Interviewer: How does a binder grip a surface that mixes aromatic and aliphatic side chains with charges of both signs? That is the problem posed by this DUF2250 domain-containing protein from Thermococci.

The target sequence is: MAKSPKLMALLKLIDDLGENAYWPQIVNKANNYGLKFIELRPLLEYALKKGYVREEGEIYVINVKIKR

The starting nanobody, numbered sequentially along the chain, is: QVQLVESGGGLVQAGGSLRLSCAASGSTLSSYQIGWYRQAPGKQRDFLAVIASSGVTGYADSVKGRFTISRDNAKNTAYLQMNSLKVEDTAVYYCAAFRGASQTFDYWGQGTQVTVSS

Here is the predicted structure of the unmutated complex.
Amino acid sequence: MAKSPKLMALLKLIDDLGENAYWPQIVNKANNYGLKFIELRPLLEYALKKGYVREEGEIYVINVKIKR
Amino acid sequence: QVQLVESGGGLVQAGGSLRLSCAASGSTLSSYQIGWYRQAPGKQRDFLAVIASSGVTGYADSVKGRFTISRDNAKNTAYLQMNSLKVEDTAVYYCAAFRGASQTFDYWGQGTQVTVSS
């Protein structure tokens, strides 16, 4: 599985948010994971395209195992 | 189709407050996330705040504690309360409506000018 540091940071952030993985919460916590706002949408779109993440309503859900 | 019109901008002294409105027509906002952005002359458009349809909010670090986003679905309107305004908050302020990560359905207002004088 391709694992750029920024992609892994986003996946960990979404996994940590769990049932609260709304876009606004991803925005709120991004700095804690070394992510800038402008990076979020491209990374998230890539993660969705690759199937690493899926949408359930307004919540994002991890589709892959996250190694901690 | 959603059409968005911002209002409430104007001239305000530093330290003052303004409340911006983002009124929608053409469709209900209730299923959209709403964001506020601003653009100062010669600068890129900056993200300020976002509110999900659920009411969950998020903020840029630069405005946390000073700005509050809210929505009133009955009035089909979103708001940005701006307190403790600074000269560097001078910009054109825009609201936007969108769904999910996709930008295919993003709608933008035409903007409202906020000018903060010292």

Designer: The nanobody's CDR2 lies against the target's Tyr22, Pro24 and Glu58, while CDR3 reaches its Arg41 and Tyr60. Both loops touch the target's Trp23. All structures and effects on binding here come from computation, with no experiment behind them.

Interviewer: What comes of the first round, S53E with G58T in CDR2?

Designer: The pair is predicted to bind far more weakly, with no reliable pose. Ser53 hydrogen bonds to the target's Glu58, which a glutamate might repel. The binder's Gly58 grazes target Pro24 and Asn28, where threonine may not fit. We keep the starting design.

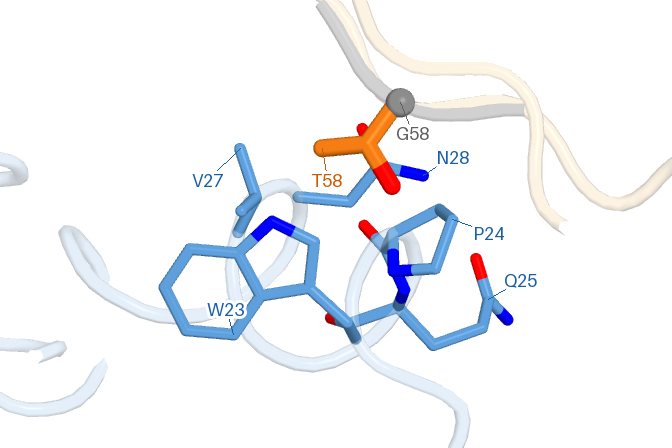
G58T, laid onto the earlier pose, is shown near target Pro24 and Asn28, with the old side chain gray, the new one orange and target residues blue. Here and below, any dashes link polar atoms that lie close in one sampled model; the discussion ignores those that don't recur across predictions.

Interviewer: And A52S with S54D, in the same loop?

Designer: They are predicted to be harmless, but no gain, so neither is kept. Ser52 rests on target Pro24 as alanine does. Asp54 turns a glancing contact into a like charge near target Glu58, while the binder's Ser102 picks up target Leu48. These effects may offset each other.

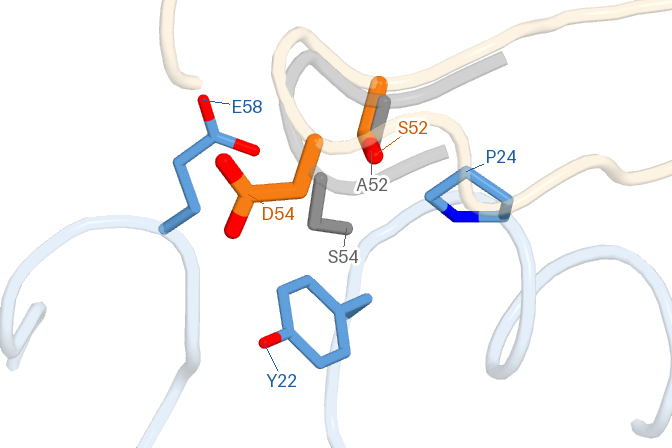
A52S and S54D are shown with target Tyr22, Pro24 and Glu58.

Interviewer: What about S53H, with G100D in CDR3?

Designer: Predicted binding is much weaker, and both are dropped. No dependable pose emerges, so I can only infer causes. Histidine may be too bulky for serine's place beside target Glu58, and aspartate adds negative charge where Gly100 skims target Glu55, Arg41 and Tyr60.

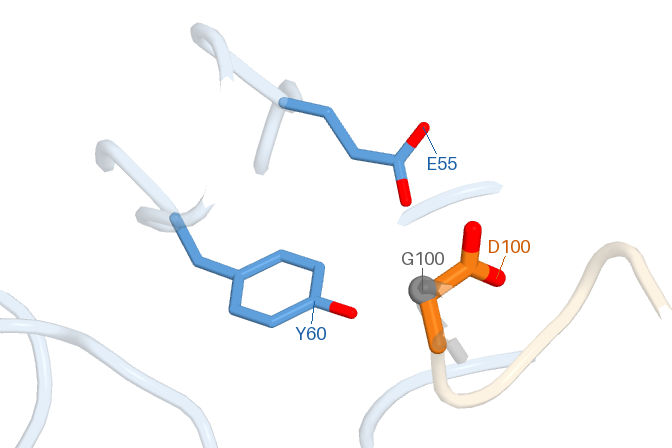
G100D is shown with target Glu55 and Tyr60.

Interviewer: How do V56I in CDR2 and G100L fare?

Designer: This variant is predicted to bind far more tightly and becomes the working design. Ile56 covers target Tyr22, Pro24 and Gln25, as valine does. Leu100 settles against target Trp23, Arg41 and Tyr60, although the binder's Ala101 loses its backbone hydrogen bond to Tyr60. Burying more nonpolar surface plausibly outweighs that loss, but the swaps share the credit.

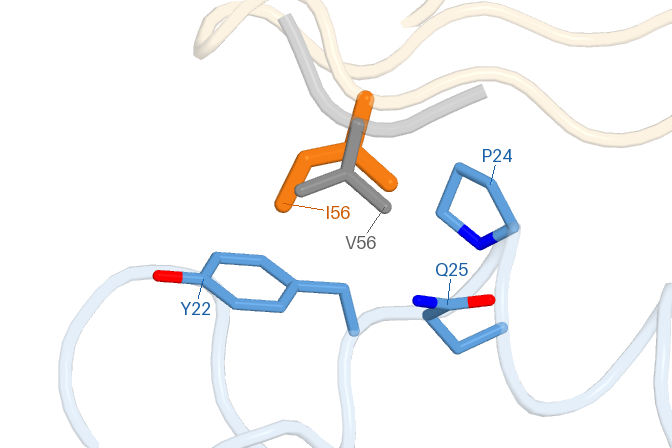
V56I is shown with target Tyr22, Pro24 and Gln25.

Interviewer: What follows from S53G, with Q103P in CDR3?

Designer: They are predicted to be helpful, and both join the working design. Gly53 gives up serine's side-chain hydrogen bond to target Glu58 but keeps the backbone one. Gln103, which initially bonds to target Arg41, has no lasting contact by now, nor does proline. The contacts don't explain the gain; loop shape might.

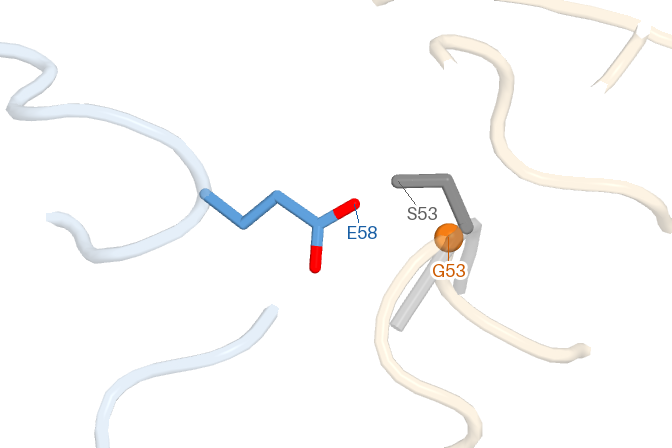
S53G is shown with target Glu58.

Interviewer: Suppose G53S restores the serine, alongside S30N in CDR1?

Designer: Predicted binding is weaker, so Gly53 and Ser30 stay. Ser53 regains its side-chain bond to target Glu58, while Leu100 trades packing against target Tyr60 for a backbone hydrogen bond. Position 30 stays clear of the target either way. An extra hydrogen bond need not improve a design.

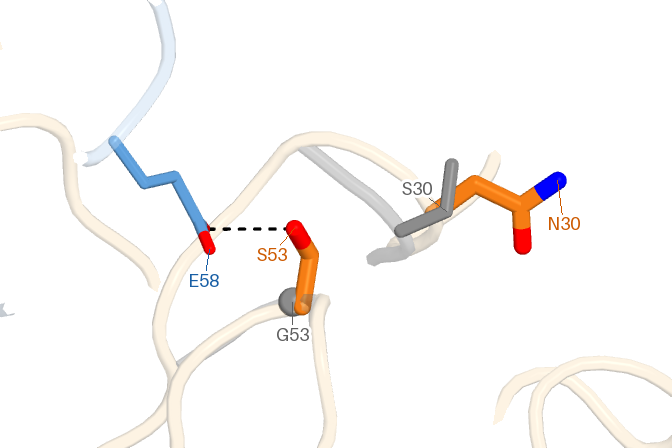
G53S and S30N are shown with target Glu58.

Interviewer: What happens with S54H, plus D106K in CDR3?

Designer: They are predicted to be very harmful, leaving no credible pose, and are discarded. In the working design, Ser54 bonds to target Glu58 through both backbone and side chain, and Asp106 forms a salt bridge with target Arg41. Histidine may disrupt the former, and lysine would replace attraction with repulsion.

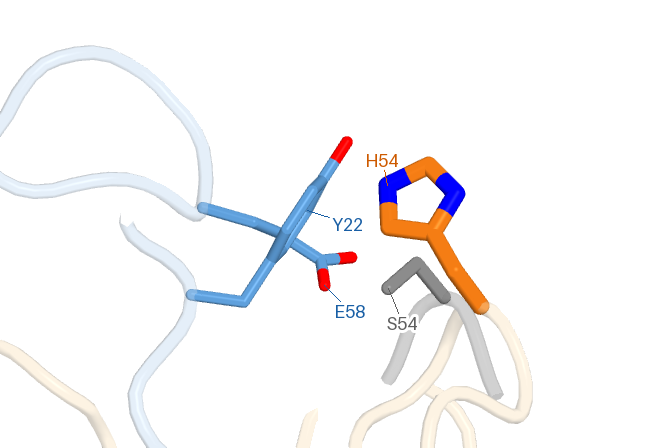
S54H is shown with target Tyr22 and Glu58.

Interviewer: And G53A together with L100F?

Designer: That variant is predicted to bind more weakly and is set aside. Ala53 retains the backbone bond to target Glu58. Phe100 still meets target Trp23 and Tyr60, but touches Leu44 in place of Arg41. The rigid ring may fit less well, or the methyl at 53 may hinder the loop.

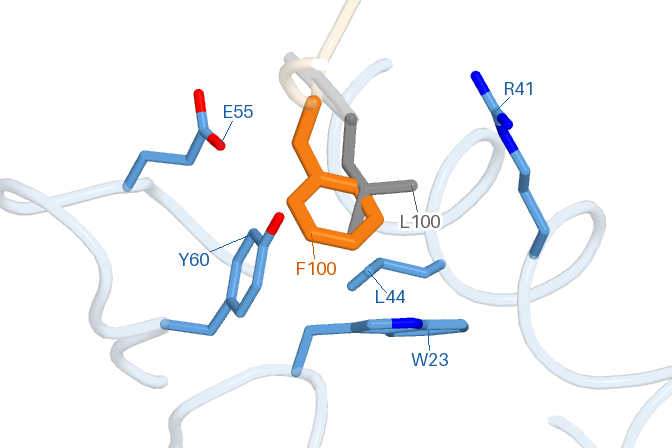
L100F is shown with target Trp23, Arg41, Leu44 and Tyr60.

Interviewer: What does Q33D in CDR1 do with L100Q?

Designer: Predicted binding is far weaker, with no trustworthy pose, so we keep neither. The binder's Gln33 and Leu100 both lean on target Trp23. A short, charged aspartate and a polar glutamine are probably poorer covers for that ring.

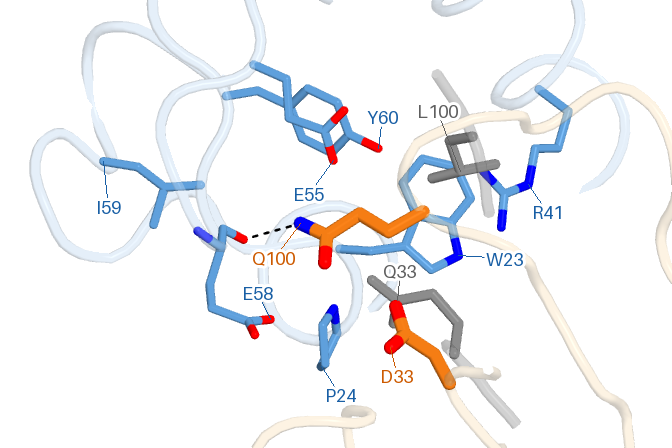
L100Q and Q33D are shown with target Trp23, Pro24, Arg41 and Tyr60.

Interviewer: How about V50W in CDR2, with L100K?

Designer: The combination is predicted to be very harmful and is not kept. The pose shifts: position 50 exchanges target Trp23 for Tyr22, and Lys100 leaves Trp23 and Arg41 for target Glu55 and Glu58. The binder's framework Phe47 loses target Val27 and Phe37. Bulk at 50 or charge at 100 could displace the binder, and the new contacts apparently don't compensate.

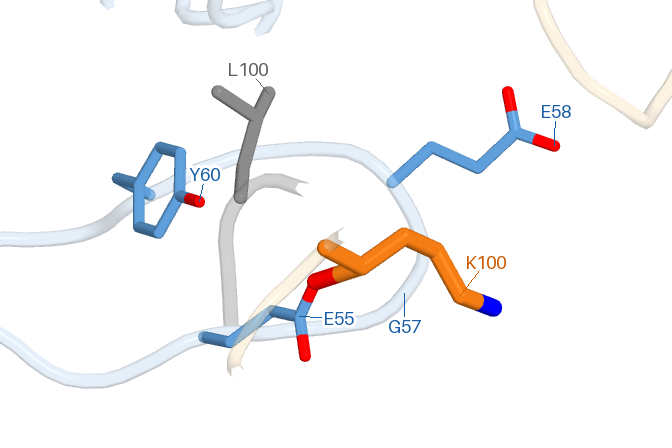
L100K is shown with target Glu55, Glu58 and Tyr60, with the old binder laid onto the new pose.

Interviewer: What is the result for S30G with G58R?

Designer: The variant is predicted to bind much more weakly, and the working design stands. Position 30 still makes no steady contact. Arg58 bonds to target Asn20 and lies against Tyr22 in a shifted pose, where the binder's Phe47 again loses target Val27 and Phe37. As with threonine, I suspect there is little room at the binder's position 58.

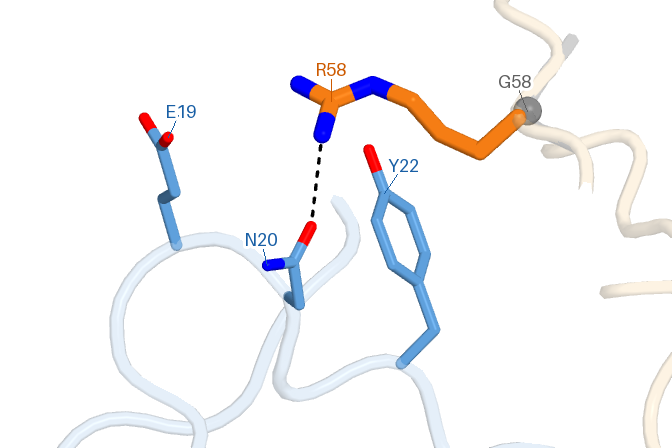
G58R is shown with target Glu19, Asn20 and Tyr22, with the old binder laid onto the new pose.

Interviewer: And L100A with D106Y, both in CDR3?

Designer: Predicted binding is much weaker, so both go. Ala100 touches target Glu55 and makes a backbone bond to Tyr60, but loses Trp23, as does the binder's Gln33. Tyr106 hydrogen bonds and stacks against target Arg41 without a salt bridge. The binder's Pro103 gains target Leu44, Glu45 and Leu48, seemingly too little in exchange.

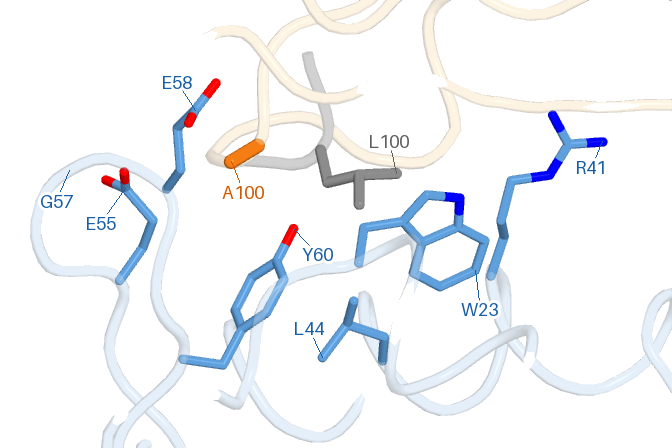
L100A is shown with target Trp23, Arg41, Glu55 and Tyr60.

Interviewer: Where does Q33M, with R99K in CDR3, leave us?

Designer: Predicted binding is essentially unchanged, and neither is adopted. Met33 lies against target Trp23 as glutamine does, suggesting either long, uncharged side chain serves. Lys99, like arginine, only brushes target Arg41, and the binder's Phe98 loses contact with Trp23.

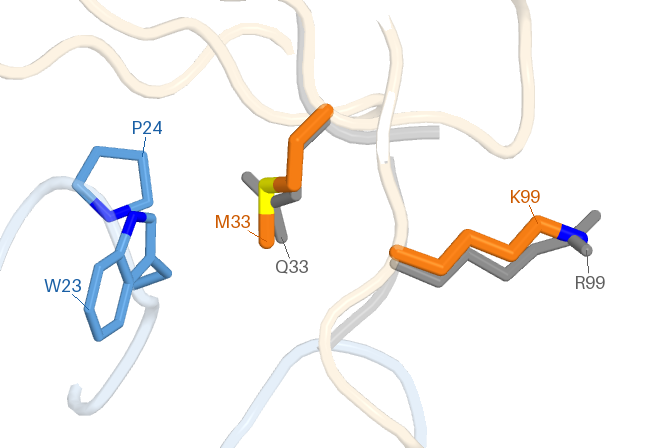
Q33M and R99K are shown with target Trp23 and Pro24.

Interviewer: What if A52S is paired with R99K?

Designer: Together they are predicted to bind more tightly, and both enter the working design. Ser52 keeps target Pro24 and adds a hydrogen bond to target Glu58, while the backbone of Lys99 bonds to target Arg41. Neither bond appears in those swaps' earlier, neutral rounds, so their value seems to depend on the surrounding residues.

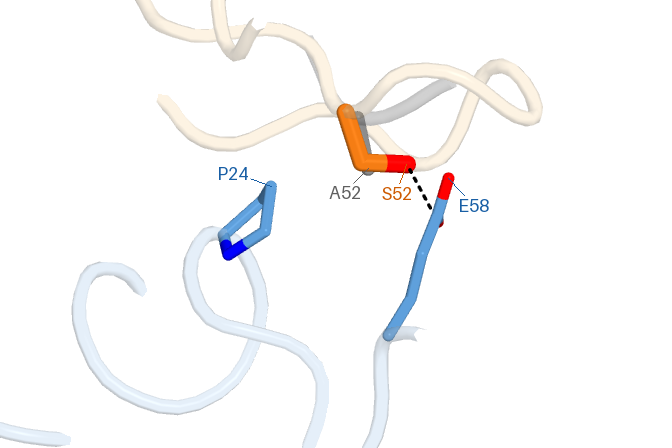
A52S is shown with target Pro24 and Glu58.

Interviewer: How does I56A with D106L turn out?

Designer: It is predicted to be harmful, and we retain Ile56 and Asp106. Ala56 still touches target Tyr22 and Pro24 but no longer reaches Gln25. Leu106 hardly meets target Arg41 and cannot form the salt bridge. Either loss could account for the decline.

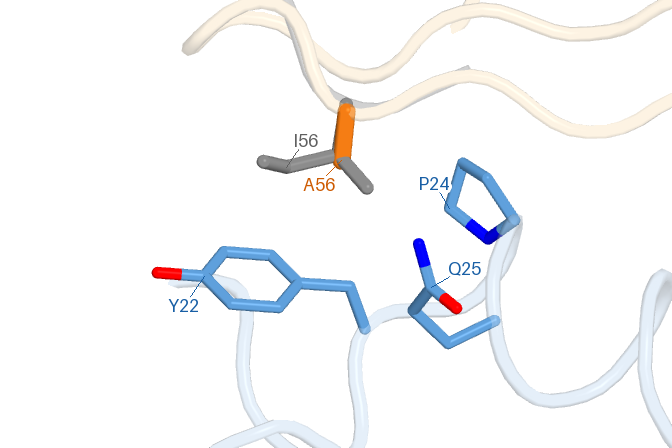
I56A is shown with target Tyr22, Pro24 and Gln25.

Interviewer: And T57V in CDR2, with L100V?

Designer: They are predicted to be harmless, with no advantage, so the working design is unchanged. Position 57 bonds to target Asn28 through its backbone, which valine preserves. Val100 holds target Trp23, exchanging Arg41 and Tyr60 for Leu44, and the binder's Pro103 gains target Glu45. A smaller branched hydrophobe appears adequate here.

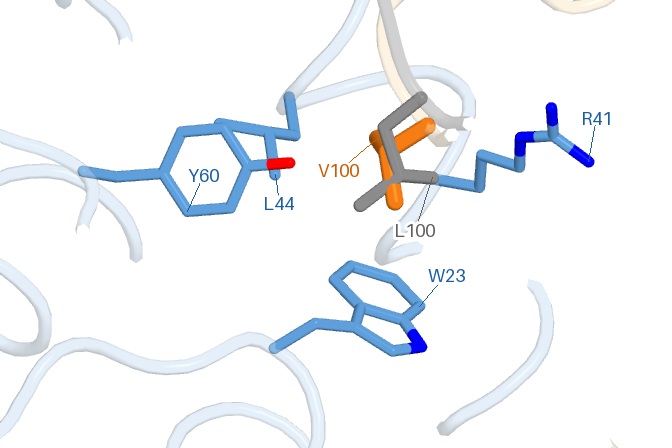
L100V is shown with target Trp23, Arg41, Leu44 and Tyr60.

Interviewer: What about S52D with G53N?

Designer: The pair is predicted to bind far more weakly, without a convincing pose, and is dropped. Ser52 and Gly53 both hydrogen bond to target Glu58. Aspartate would probably repel that carboxylate, and asparagine may crowd the loop.

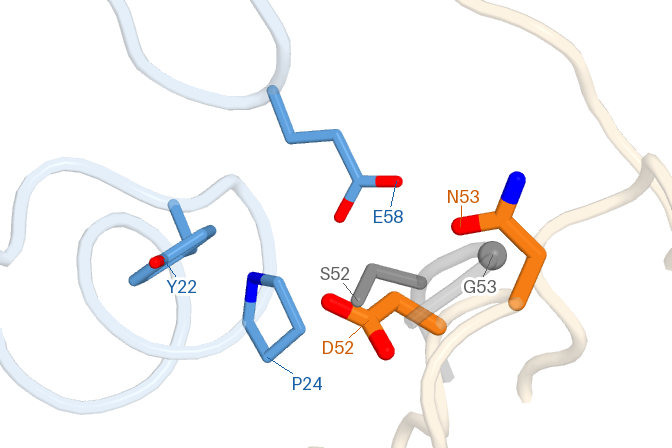
S52D and G53N are shown with target Tyr22, Pro24 and Glu58.

Interviewer: Which design comes out best overall?

Designer: The one carrying A52S, S53G, V56I, R99K, G100L and Q103P. It is predicted to bind far more tightly than the start, with a confidently modelled interface.

Its sequence is: QVQLVESGGGLVQAGGSLRLSCAASGSTLSSYQIGWYRQAPGKQRDFLAVISGSGITGYADSVKGRFTISRDNAKNTAYLQMNSLKVEDTAVYYCAAFKLASPTFDYWGQGTQVTVSS

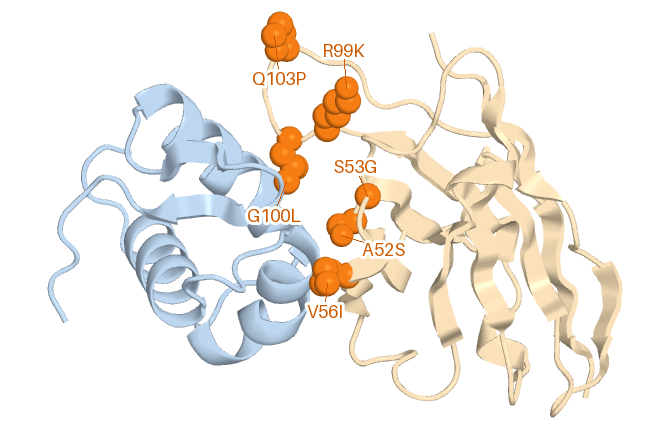
The whole final complex shows the target in pale blue and the binder in pale orange, with side chains that differ from the start as orange spheres.

Interviewer: So what does this target want from a binder?

Designer: The predictions favor covering target Trp23 and Pro24 with uncharged side chains: the binder's Gln33 or methionine, Val50, Ile56, Phe98, and leucine or valine at 100. The binder's framework Tyr37 and Phe47 cover target Phe37, its backbone at 57 and 59 bonds to target Asn28, and its Asp61 bonds to target Asn31.

Around target Glu58, they favor small hydrogen-bonding partners: Ser52, the Gly53 backbone and Ser54. Target Arg41 is best served by the binder's Asp106 salt bridge and Lys99 backbone.

Because the swaps come in pairs, individual blame is uncertain. Still, the predictions argue against bulk at binder positions 50, 53, 54 and 58, acids at 33, 52 or 53, polar or tiny residues at 100, and giving up the negative charge at 106.